Mutating a minibinder against an HTH marR-type domain-containing protein

The target is an HTH marR-type domain-containing protein, with this sequence: MQAYAAEALRLSQVFADRHGLHSTDLAALLAVMQADRSGEPLTPGLLGRQLGLSSGATTAVVDRLERADHVRRSRDARDRRRVTLHHGAAAEQVGSAFFGPLGERMDEMLGGYDAAELAAARRFLGDATEMVRAYRESVSP

The starting minibinder had this sequence: MSFNEIARKMAEEAKPVDSEEELYEIARKYAKKAAKRYGLDEELTEELTREAFYLLKRLKETGNEDAFLGGMGKLQFKIFLEN

This is the structural model for those sequences.
């Protein structure tokens, strides 16, 4: 898992560089797109917490992405102080360039496993992730 | 059938369909196929259905097949490596 996390980080950095983005900007963009697609769009506060950024750093990231038409701010009709983040027109091209080829390689990898093996692997990864999260919280100030 | 074959067949089957109800049923049908192939539980299958349905609606609105396949690739990554 540690080796996978390191490679995933390196991949994100290479891909961000190819698109003229900071690696943090790419991570933010992908988080915004995911939340927008799920119907539960992020606020800037939630985005910052998800990425481990200060409020100032989060604002800078969102400002850069909005200027590039990757992200759009929207205000809630009932609560104008509530801002939600949505992906812009340019974001779909970045997302497809990143995940299209990745999905093809995943198909090749997944083809080596049956359904029972994949279910067990997902359960193991979920359990390991929760164990680490719980330990991190237990040692946090 | 691989996840990308599922995605491509889903898009093909959606081409003549105009109603959101029929698009949802297409998404559900193929999410169940993925669930069987990849051992997804009911919660993940429902999540896959909802997200695939959103991507199909976007495909019908824009005609952008590359964005659809990219979105399905992200969903694949989420289901197997991030979730």
């Amino acid at each position: 898992m540690q080796a996978y996390a390191a490679e995933a980080l390196r991949l994100s950095q290479v891909f961000a560089d190819r698109h003229g983005l900071h690696s943090t900007d790419l991570a933010a963009l992908l988080a915004v797109m995911q939340a927008d697609r799920s119907g539960e769009p992020l606020t800037p506060g939630l985005l910052g917490r998800q990425l481990g950024l200060s409020s100032g750093a989060t604002t800078a990231v969102v400002d850069r992405l909005e200027r590039a038409d990757h992200v759009r701010r929207s205000r809630d009709a009932r609560d104008r102080r509530r801002v939600t983040l949505h992906h812009g027109a340019a974001a779909e091209q970045v997302g497809s360039a990143f995940f299209g080829p990745l999905g093809e390689r995943m198909d090749e990898m997944l083809g080596g496993y049956d359904a029972a093996e994949l279910a067990a692997a997902r359960r193991f990864l979920g359990d390991a992730t929760e164990m680490v999260r719980a330990y991190r919280e237990s040692v946090s100030p | 059938m691989s996840f990308n074959e599922i995605a491509r067949k889903m898009a093909e089957e959606a081409k003549p369909v105009d109603s959101e109800e029929e698009l949802y049923e297409i998404a559900r049908k193929y999410a169940k196929k993925a669930a069987k192939r990849y051992g997804l539980d009911e919660e993940l299958t429902e999540e896959l259905t909802r997200e695939a349905f959103y991507l199909l609606k976007r495909l019908k609105e824009t005609g952008n097949e590359d964005a659809f396949l990219g979105g399905m690739g992200k969903l694949q990554f989420k289901i197997f490596l991030e979730n």

All structures and binding changes described here were computed, and none was measured in the lab.

The first design carried Lys78→Glu, and predicted binding went up. Lys78, in the binder's fourth helix, had only grazed the target's Gln34, whereas glutamate formed a salt bridge with the target's Arg37. A negative charge probably suited the neighborhood of that arginine better than a positive one. This design became the running best.

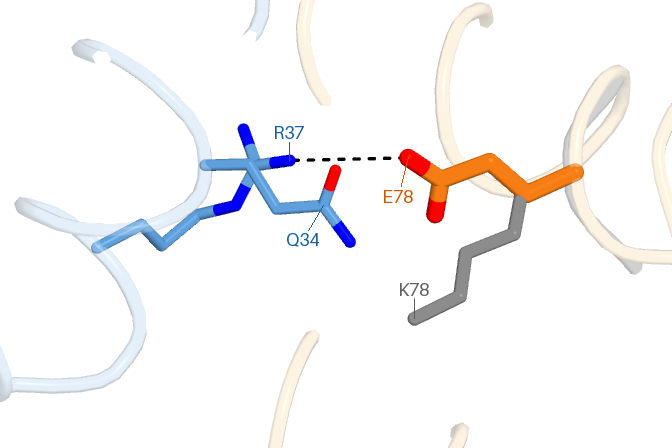
Lys78→Glu with the target's Gln34 and Arg37, showing the old side chain in gray, the new one in orange and target residues in blue. Throughout, dashed lines are the polar contacts of just the one model drawn; the text goes by what most predictions agree on, which may be fewer bonds.

In the Lys36→Arg/Ile79→Arg variant, predicted recognition of the target was far poorer than in the running best. Before and after, position 36 in the binder's second helix just brushed the target's Ala115, and position 79 in the fourth helix just brushed the target's Arg122. The binder's Tyr54 gained packing against the target's His87. These contacts did not explain the drop, and neither mutation could be singled out.

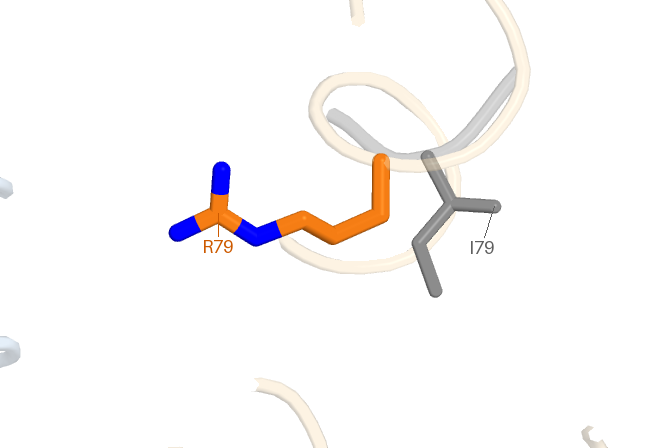
Ile79→Arg, with no target residue close enough to be drawn.

The Arg8→Leu variant bound the target worse, according to the prediction. Arg8, in the binder's first helix, had formed a salt bridge with the target's Glu104, while leucine found no lasting contact. The binder's Phe77 also lost its packing on the target's Phe99. Removing the charge pair was the likeliest cause, and Arg8 stayed.

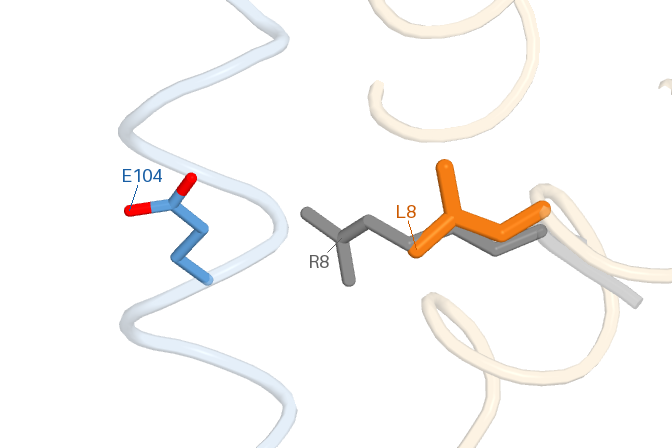
Arg8→Leu with the target's Glu104.

With Asp41→Trp/Gln76→Met, predicted binding fell sharply. Asp41, in a binder loop, had no stable contact with the target, and tryptophan there lay against the target's Arg122. In the fourth helix, Gln76 had packed on the target's Gly103, Met106 and Leu110 and hydrogen-bonded to Asp107. Methionine packed on Met106, Asp107 and Leu110 but could not keep that bond. The binder's N-terminus loosened too, with Ser2 no longer packing on Asp107 and Asn4 losing its hydrogen bond to the Gly103 backbone. This design alone could not divide the blame, and both mutations were dropped.

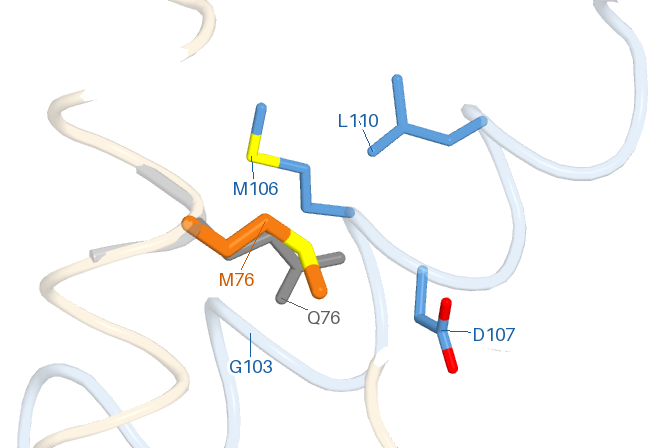
Gln76→Met with the target's Gly103, Met106, Asp107 and Leu110.

In the Arg37→Phe/Glu51→Tyr variant, modelled recognition was poorer than in the running best. The binder's own Arg37, in its second helix, had hydrogen-bonded to the backbone of the target's Leu110 and Tyr113, while phenylalanine only skimmed Ala115. In the third helix, Glu51 gave up a salt bridge with the target's Arg37, and tyrosine instead rested against that arginine and Ser38. Each mutation removed a polar interaction, so either could have contributed.

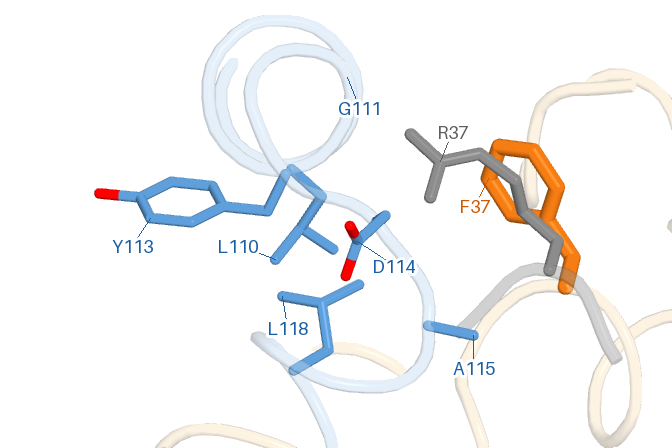
Arg37→Phe in the binder, with the target's Leu110, Tyr113 and Ala115.

The Ser2→Asn variant was predicted to bind about as well as the running best. Ser2, in the binder's N-terminal loop, had both hydrogen-bonded to and packed against the target's Asp107. Asparagine kept only the packing. That bond seemed dispensable, perhaps because other binder residues also held Asp107. With nothing gained, serine stayed.

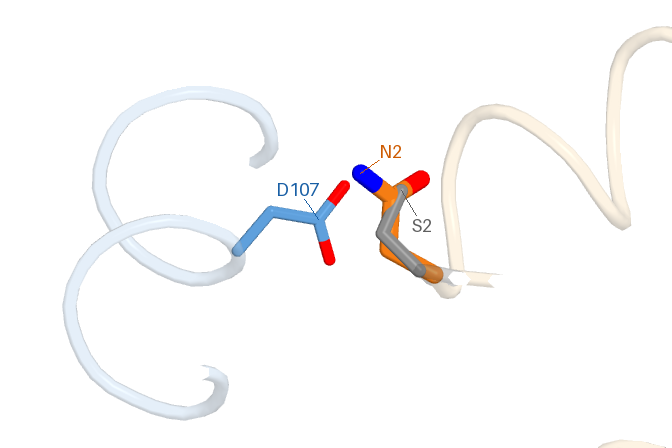
Ser2→Asn with the target's Asp107.

For the binder's Arg37→Lys, predicted binding stayed about level. Lysine lost the hydrogen bonds to the backbone of the target's Leu110 and Tyr113 and made only slight contact with Ala115, so those bonds were apparently not essential. Leu110 lies at the end of a target helix, where exposed carbonyls tend to favor a nearby positive charge, which lysine still supplied. Arginine was retained.

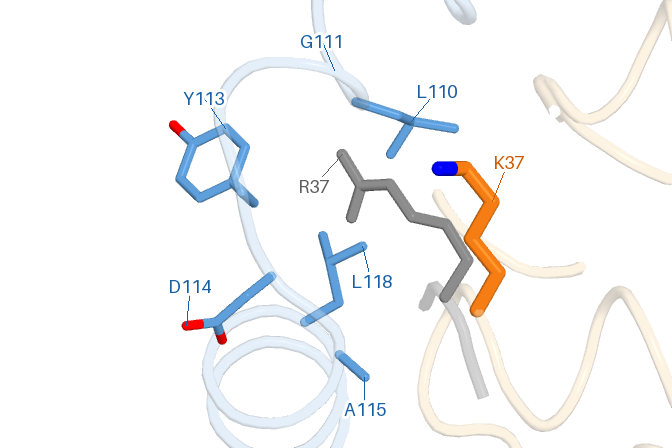
Arg37→Lys in the binder, with the target's Leu110, Tyr113 and Ala115.

In the variant with the binder's Arg37→Tyr, computed recognition was poorer than in the running best. Tyrosine lost the same backbone hydrogen bonds and likewise only skimmed the target's Ala115. Since lysine had been tolerated and both designs with a ring here had fared worse, the position seemed to prefer a flexible, positively charged side chain.

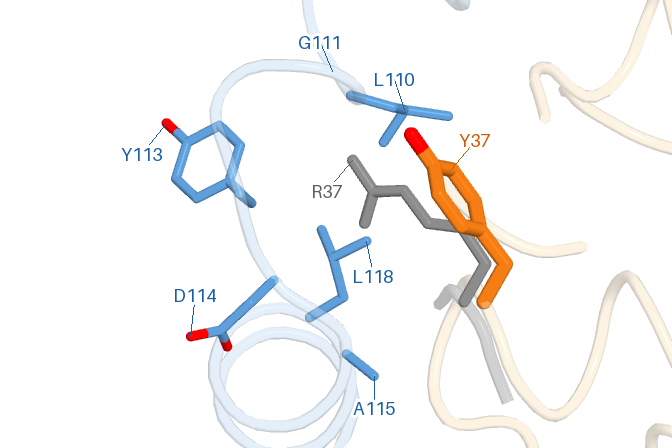
Arg37→Tyr in the binder, with the target's Leu110, Tyr113 and Ala115.

The Tyr38→Met variant was expected to bind the target less well. Tyr38, in the binder's second helix, had packed on the target's Leu110 and Leu118, with a backbone hydrogen bond to Arg122. Methionine made only glancing contact with Ala115, Leu118 and Ala119.

The surroundings shifted as well. The binder's Arg37 traded its bond to the Leu110 backbone for a salt bridge with the target's Asp107, its Gln76 bonded to the Gly103 backbone, and its Phe80 reached Leu118, while its Ser2 and Asn4 lost contacts. The broad ring probably covered the target's leucines better than a slender chain could, and tyrosine stayed.

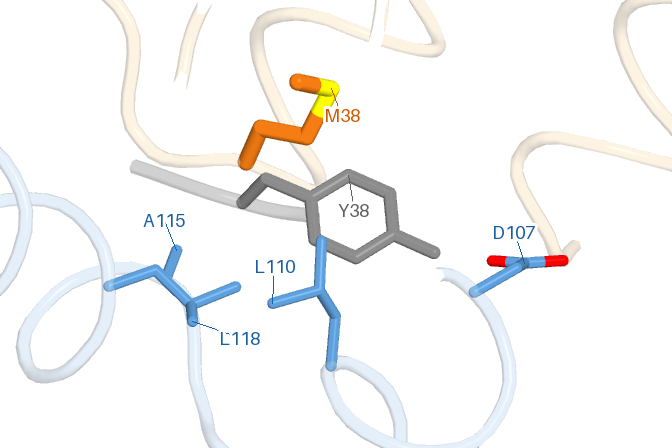
Tyr38→Met with the target's Leu110, Ala115 and Leu118.

With Lys74→Gln, predicted binding rose sharply. Lys74, in the binder's fourth helix, had packed on the target's Phe99 but held its positive charge close to the target's Arg37. Glutamine kept the packing and hydrogen-bonded to both that arginine and the backbone of the target's Leu30. A neutral amide can donate and accept hydrogen bonds, so it plausibly turned a repulsion into an attraction. The binder's Glu51, Tyr54 and Leu75 also gained packing on the target's Ser38, Asp36 and Arg37, respectively. This design, which also carried Glu78, became the running best.

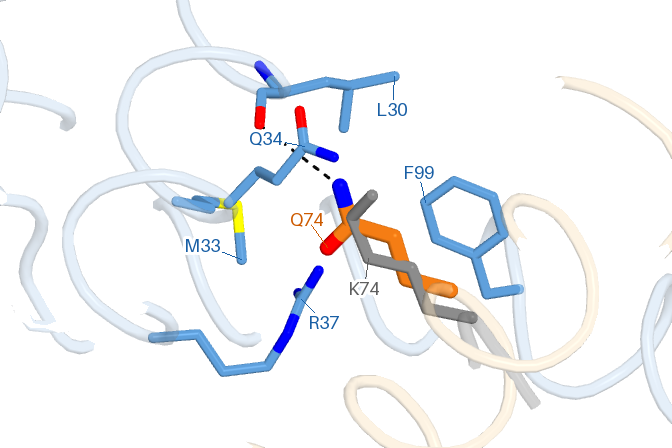
Lys74→Gln with the target's Leu30, Arg37 and Phe99.

In the variant with Gln76→Met alone, predicted recognition about equalled that of the running best. Glutamine had packed on the target's Met106 and hydrogen-bonded to Asp107, while methionine packed on Gly103, Met106 and Asp107. The binder's Leu75 slipped off the target's Arg37. The result suggested that the earlier fall with Asp41→Trp/Gln76→Met owed more to the tryptophan or the combination, although the background had since changed. Gln76 stayed.

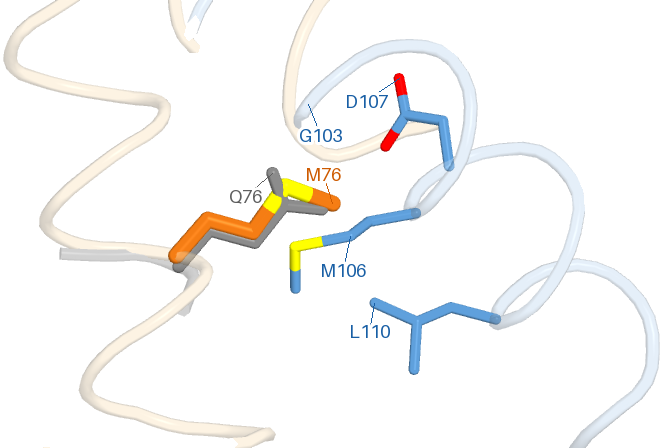
Gln76→Met with the target's Gly103, Met106 and Asp107.

The Leu40→Phe/Glu47→Arg variant bound the target better, by prediction. Leu40, in a binder loop, had grazed the target's Arg122, and phenylalanine made no consistent contact. Glu47, in the third helix, had no stable partner on the target, and arginine there sat near the like-charged target Arg37. The binder's Leu75 also lost its packing on that residue. The contacts did not explain the gain, and neither mutation was tested alone. Both were carried forward in the new running best.

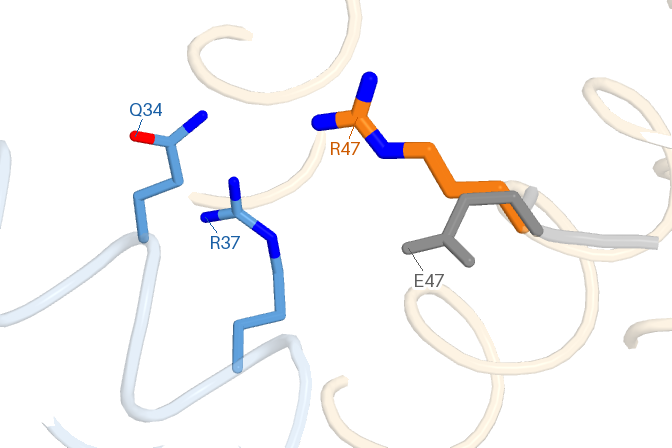
Glu47→Arg with the target's Gln34 and Arg37.

For Phe3→Arg/Gln74→Phe, predicted binding dropped steeply. Phe3, in the binder's first helix, had hydrogen-bonded through its backbone to the target's Asp107, and Gln74 had bonded to the target's Leu30 and Arg37 while packing on Phe99. The variant could not be placed reliably on the target, so its contacts were unknown. A phenylalanine side chain could not have made glutamine's hydrogen bonds, but either mutation might have caused the loss.

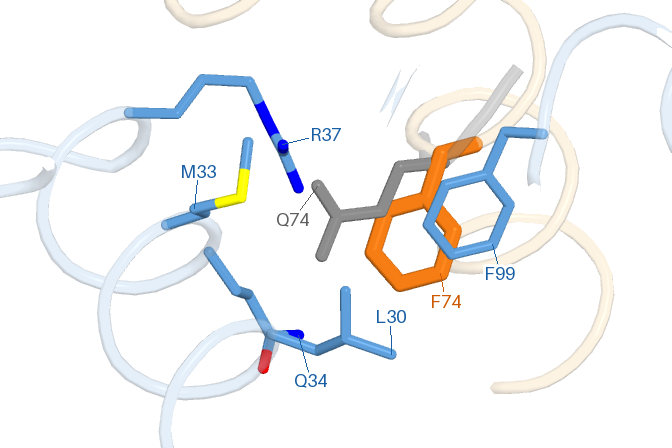
Gln74→Phe, with the variant laid onto the earlier design's pose, beside the target's Leu30, Arg37 and Phe99.

In the Leu55→Tyr variant, modelled recognition was poorer than in the running best. Leu55, in the binder's third helix, had packed on the target's Arg37. Tyrosine did so too and added a hydrogen bond to it, and the binder's Tyr54 and Arg58 gained contacts with the target's His87. However, the binder's Gln74 lost its bond to that arginine, and Tyr54 came off the target's Asp36. The larger ring may have disturbed an arrangement that already fitted well.

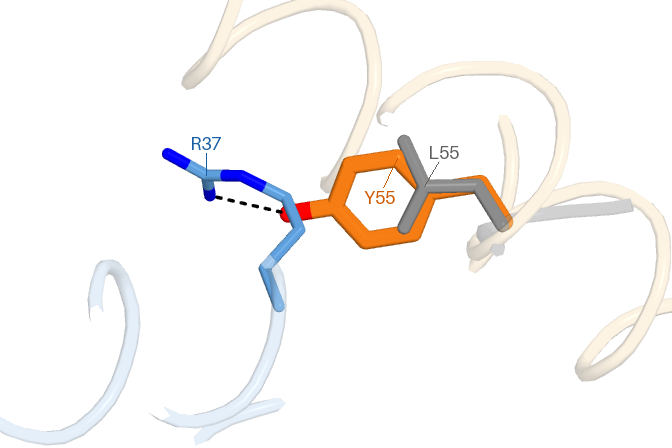
Leu55→Tyr with the target's Arg37.

The Gln74→Arg variant was predicted to bind the target worse. Arginine packed on the target's Leu30 and Phe99 but lost glutamine's hydrogen bonds to the Leu30 backbone and the target's Arg37. The binder's Phe77 also left Phe99, and its Glu78 lost a hydrogen bond to the target's Gln34. Like the original lysine, arginine put a positive charge where a neutral amide seemed to fit better.

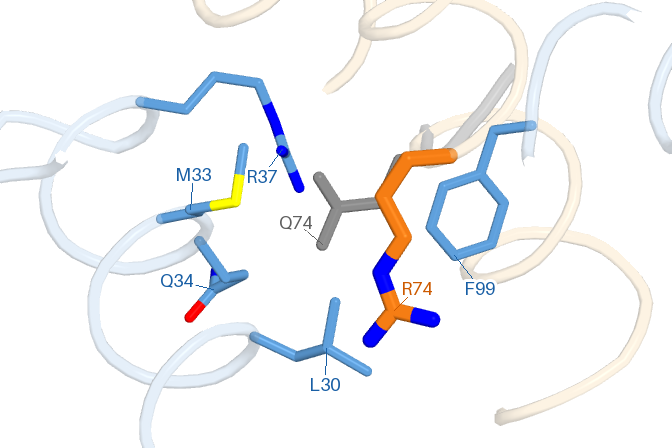
Gln74→Arg with the target's Leu30, Arg37 and Phe99.

With Arg58→Gln, predicted binding hardly moved. Arg58, in the binder's third helix, had formed a salt bridge with the target's Glu92, and glutamine found no lasting contact. This charge pair apparently contributed little, as is common when water competes for both partners. The running best was unchanged.

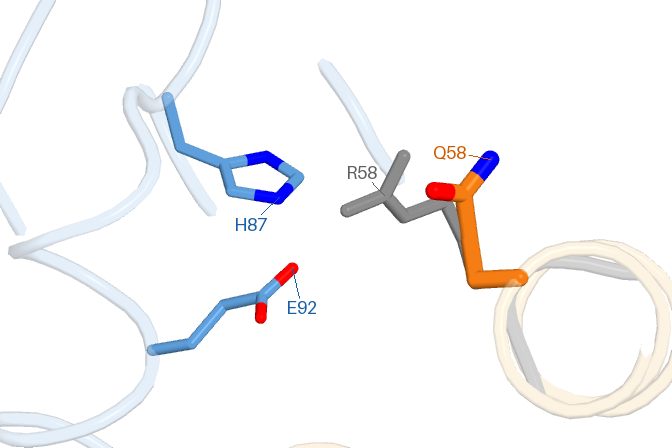
Arg58→Gln with the target's His87 and Glu92.

In the variant with Phe3→Arg alone, computed recognition was far poorer than in the running best. In place of phenylalanine's backbone bond to the target's Asp107, arginine formed a salt bridge with it, packed on it and Gly103, and hydrogen-bonded to the Gly103 backbone. Meanwhile, the binder's Ser2 lost its hold on Asp107, and Asn4 lost its bond to Gly103. Arginine may have displaced its neighbors, or phenylalanine may have been supporting the binder's own fold. This mutation alone could have accounted for the steep drop with Phe3→Arg/Gln74→Phe.

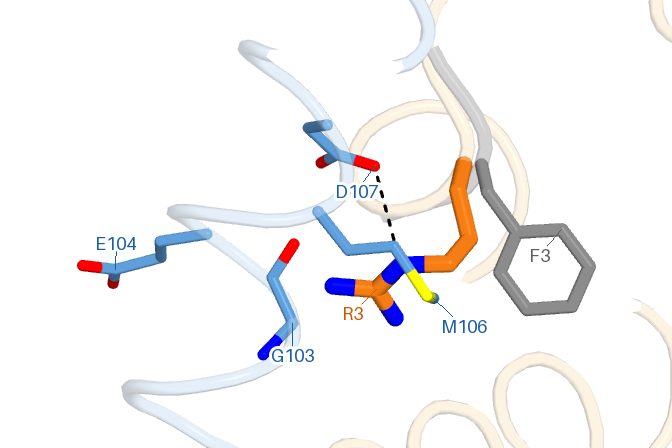
Phe3→Arg with the target's Gly103 and Asp107.

The Leu55→Phe variant was expected to bind the target less well. Phenylalanine still packed on the target's Arg37, but the binder's Glu51 and Tyr54 lost their packing on the target's Ser38 and Asp36, and its Gln74 lost the bond to the Leu30 backbone. As with tyrosine, an aromatic ring seemed to unsettle neighbors that leucine accommodated.

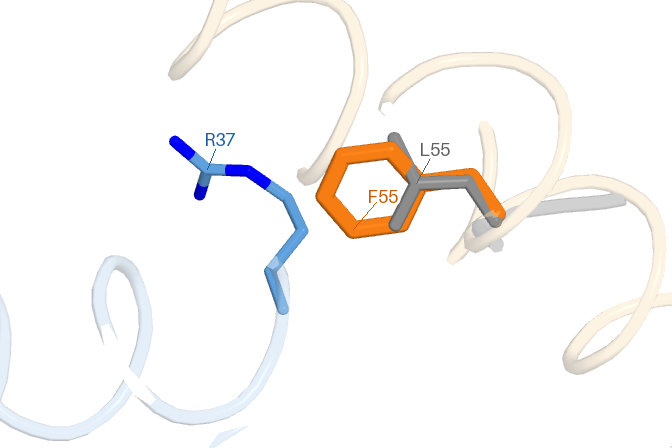
Leu55→Phe with the target's Arg37.

The best design overall carried Leu40→Phe/Glu47→Arg/Lys74→Gln/Lys78→Glu. It had a confidently modelled interface and was predicted to bind far better than the starting minibinder. Its sequence was: MSFNEIARKMAEEAKPVDSEEELYEIARKYAKKAAKRYGFDEELTERLTREAFYLLKRLKETGNEDAFLGGMGQLQFEIFLEN

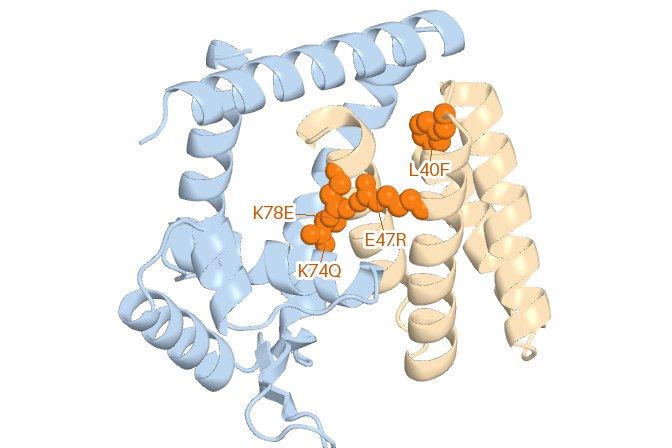
The final complex, with the target in pale blue, the binder in pale orange and the side chains that differ from the start as orange spheres.

Around the target's Arg37, the predictions favored a neutral hydrogen-bonding amide at binder position 74, an acid at 78 and leucine at 55, with Glu51 providing another salt bridge. They disfavored positive charge at 74 and aromatic rings at 55. Phe40 and Arg47 were favored as a pair, for reasons that remained unclear.

Along the target's stretch from Phe99 to Leu118, the predictions favored keeping the binder's Tyr38 against the leucines, a positive side chain rather than a ring at 37, Arg8 opposite Glu104, and Phe3 rather than arginine beside the Asp107 contacts. The binder's Asn4 bonded to Asp107, and its Phe77, Phe80 and Leu81 covered the greasy patch around Met106, though these were never mutated. Positions 2, 58 and 76 tolerated the single replacements tried. Above all, the predictions favored side chains that complemented the target without disrupting their neighbors, since a new hydrogen bond or salt bridge did not by itself make a better design.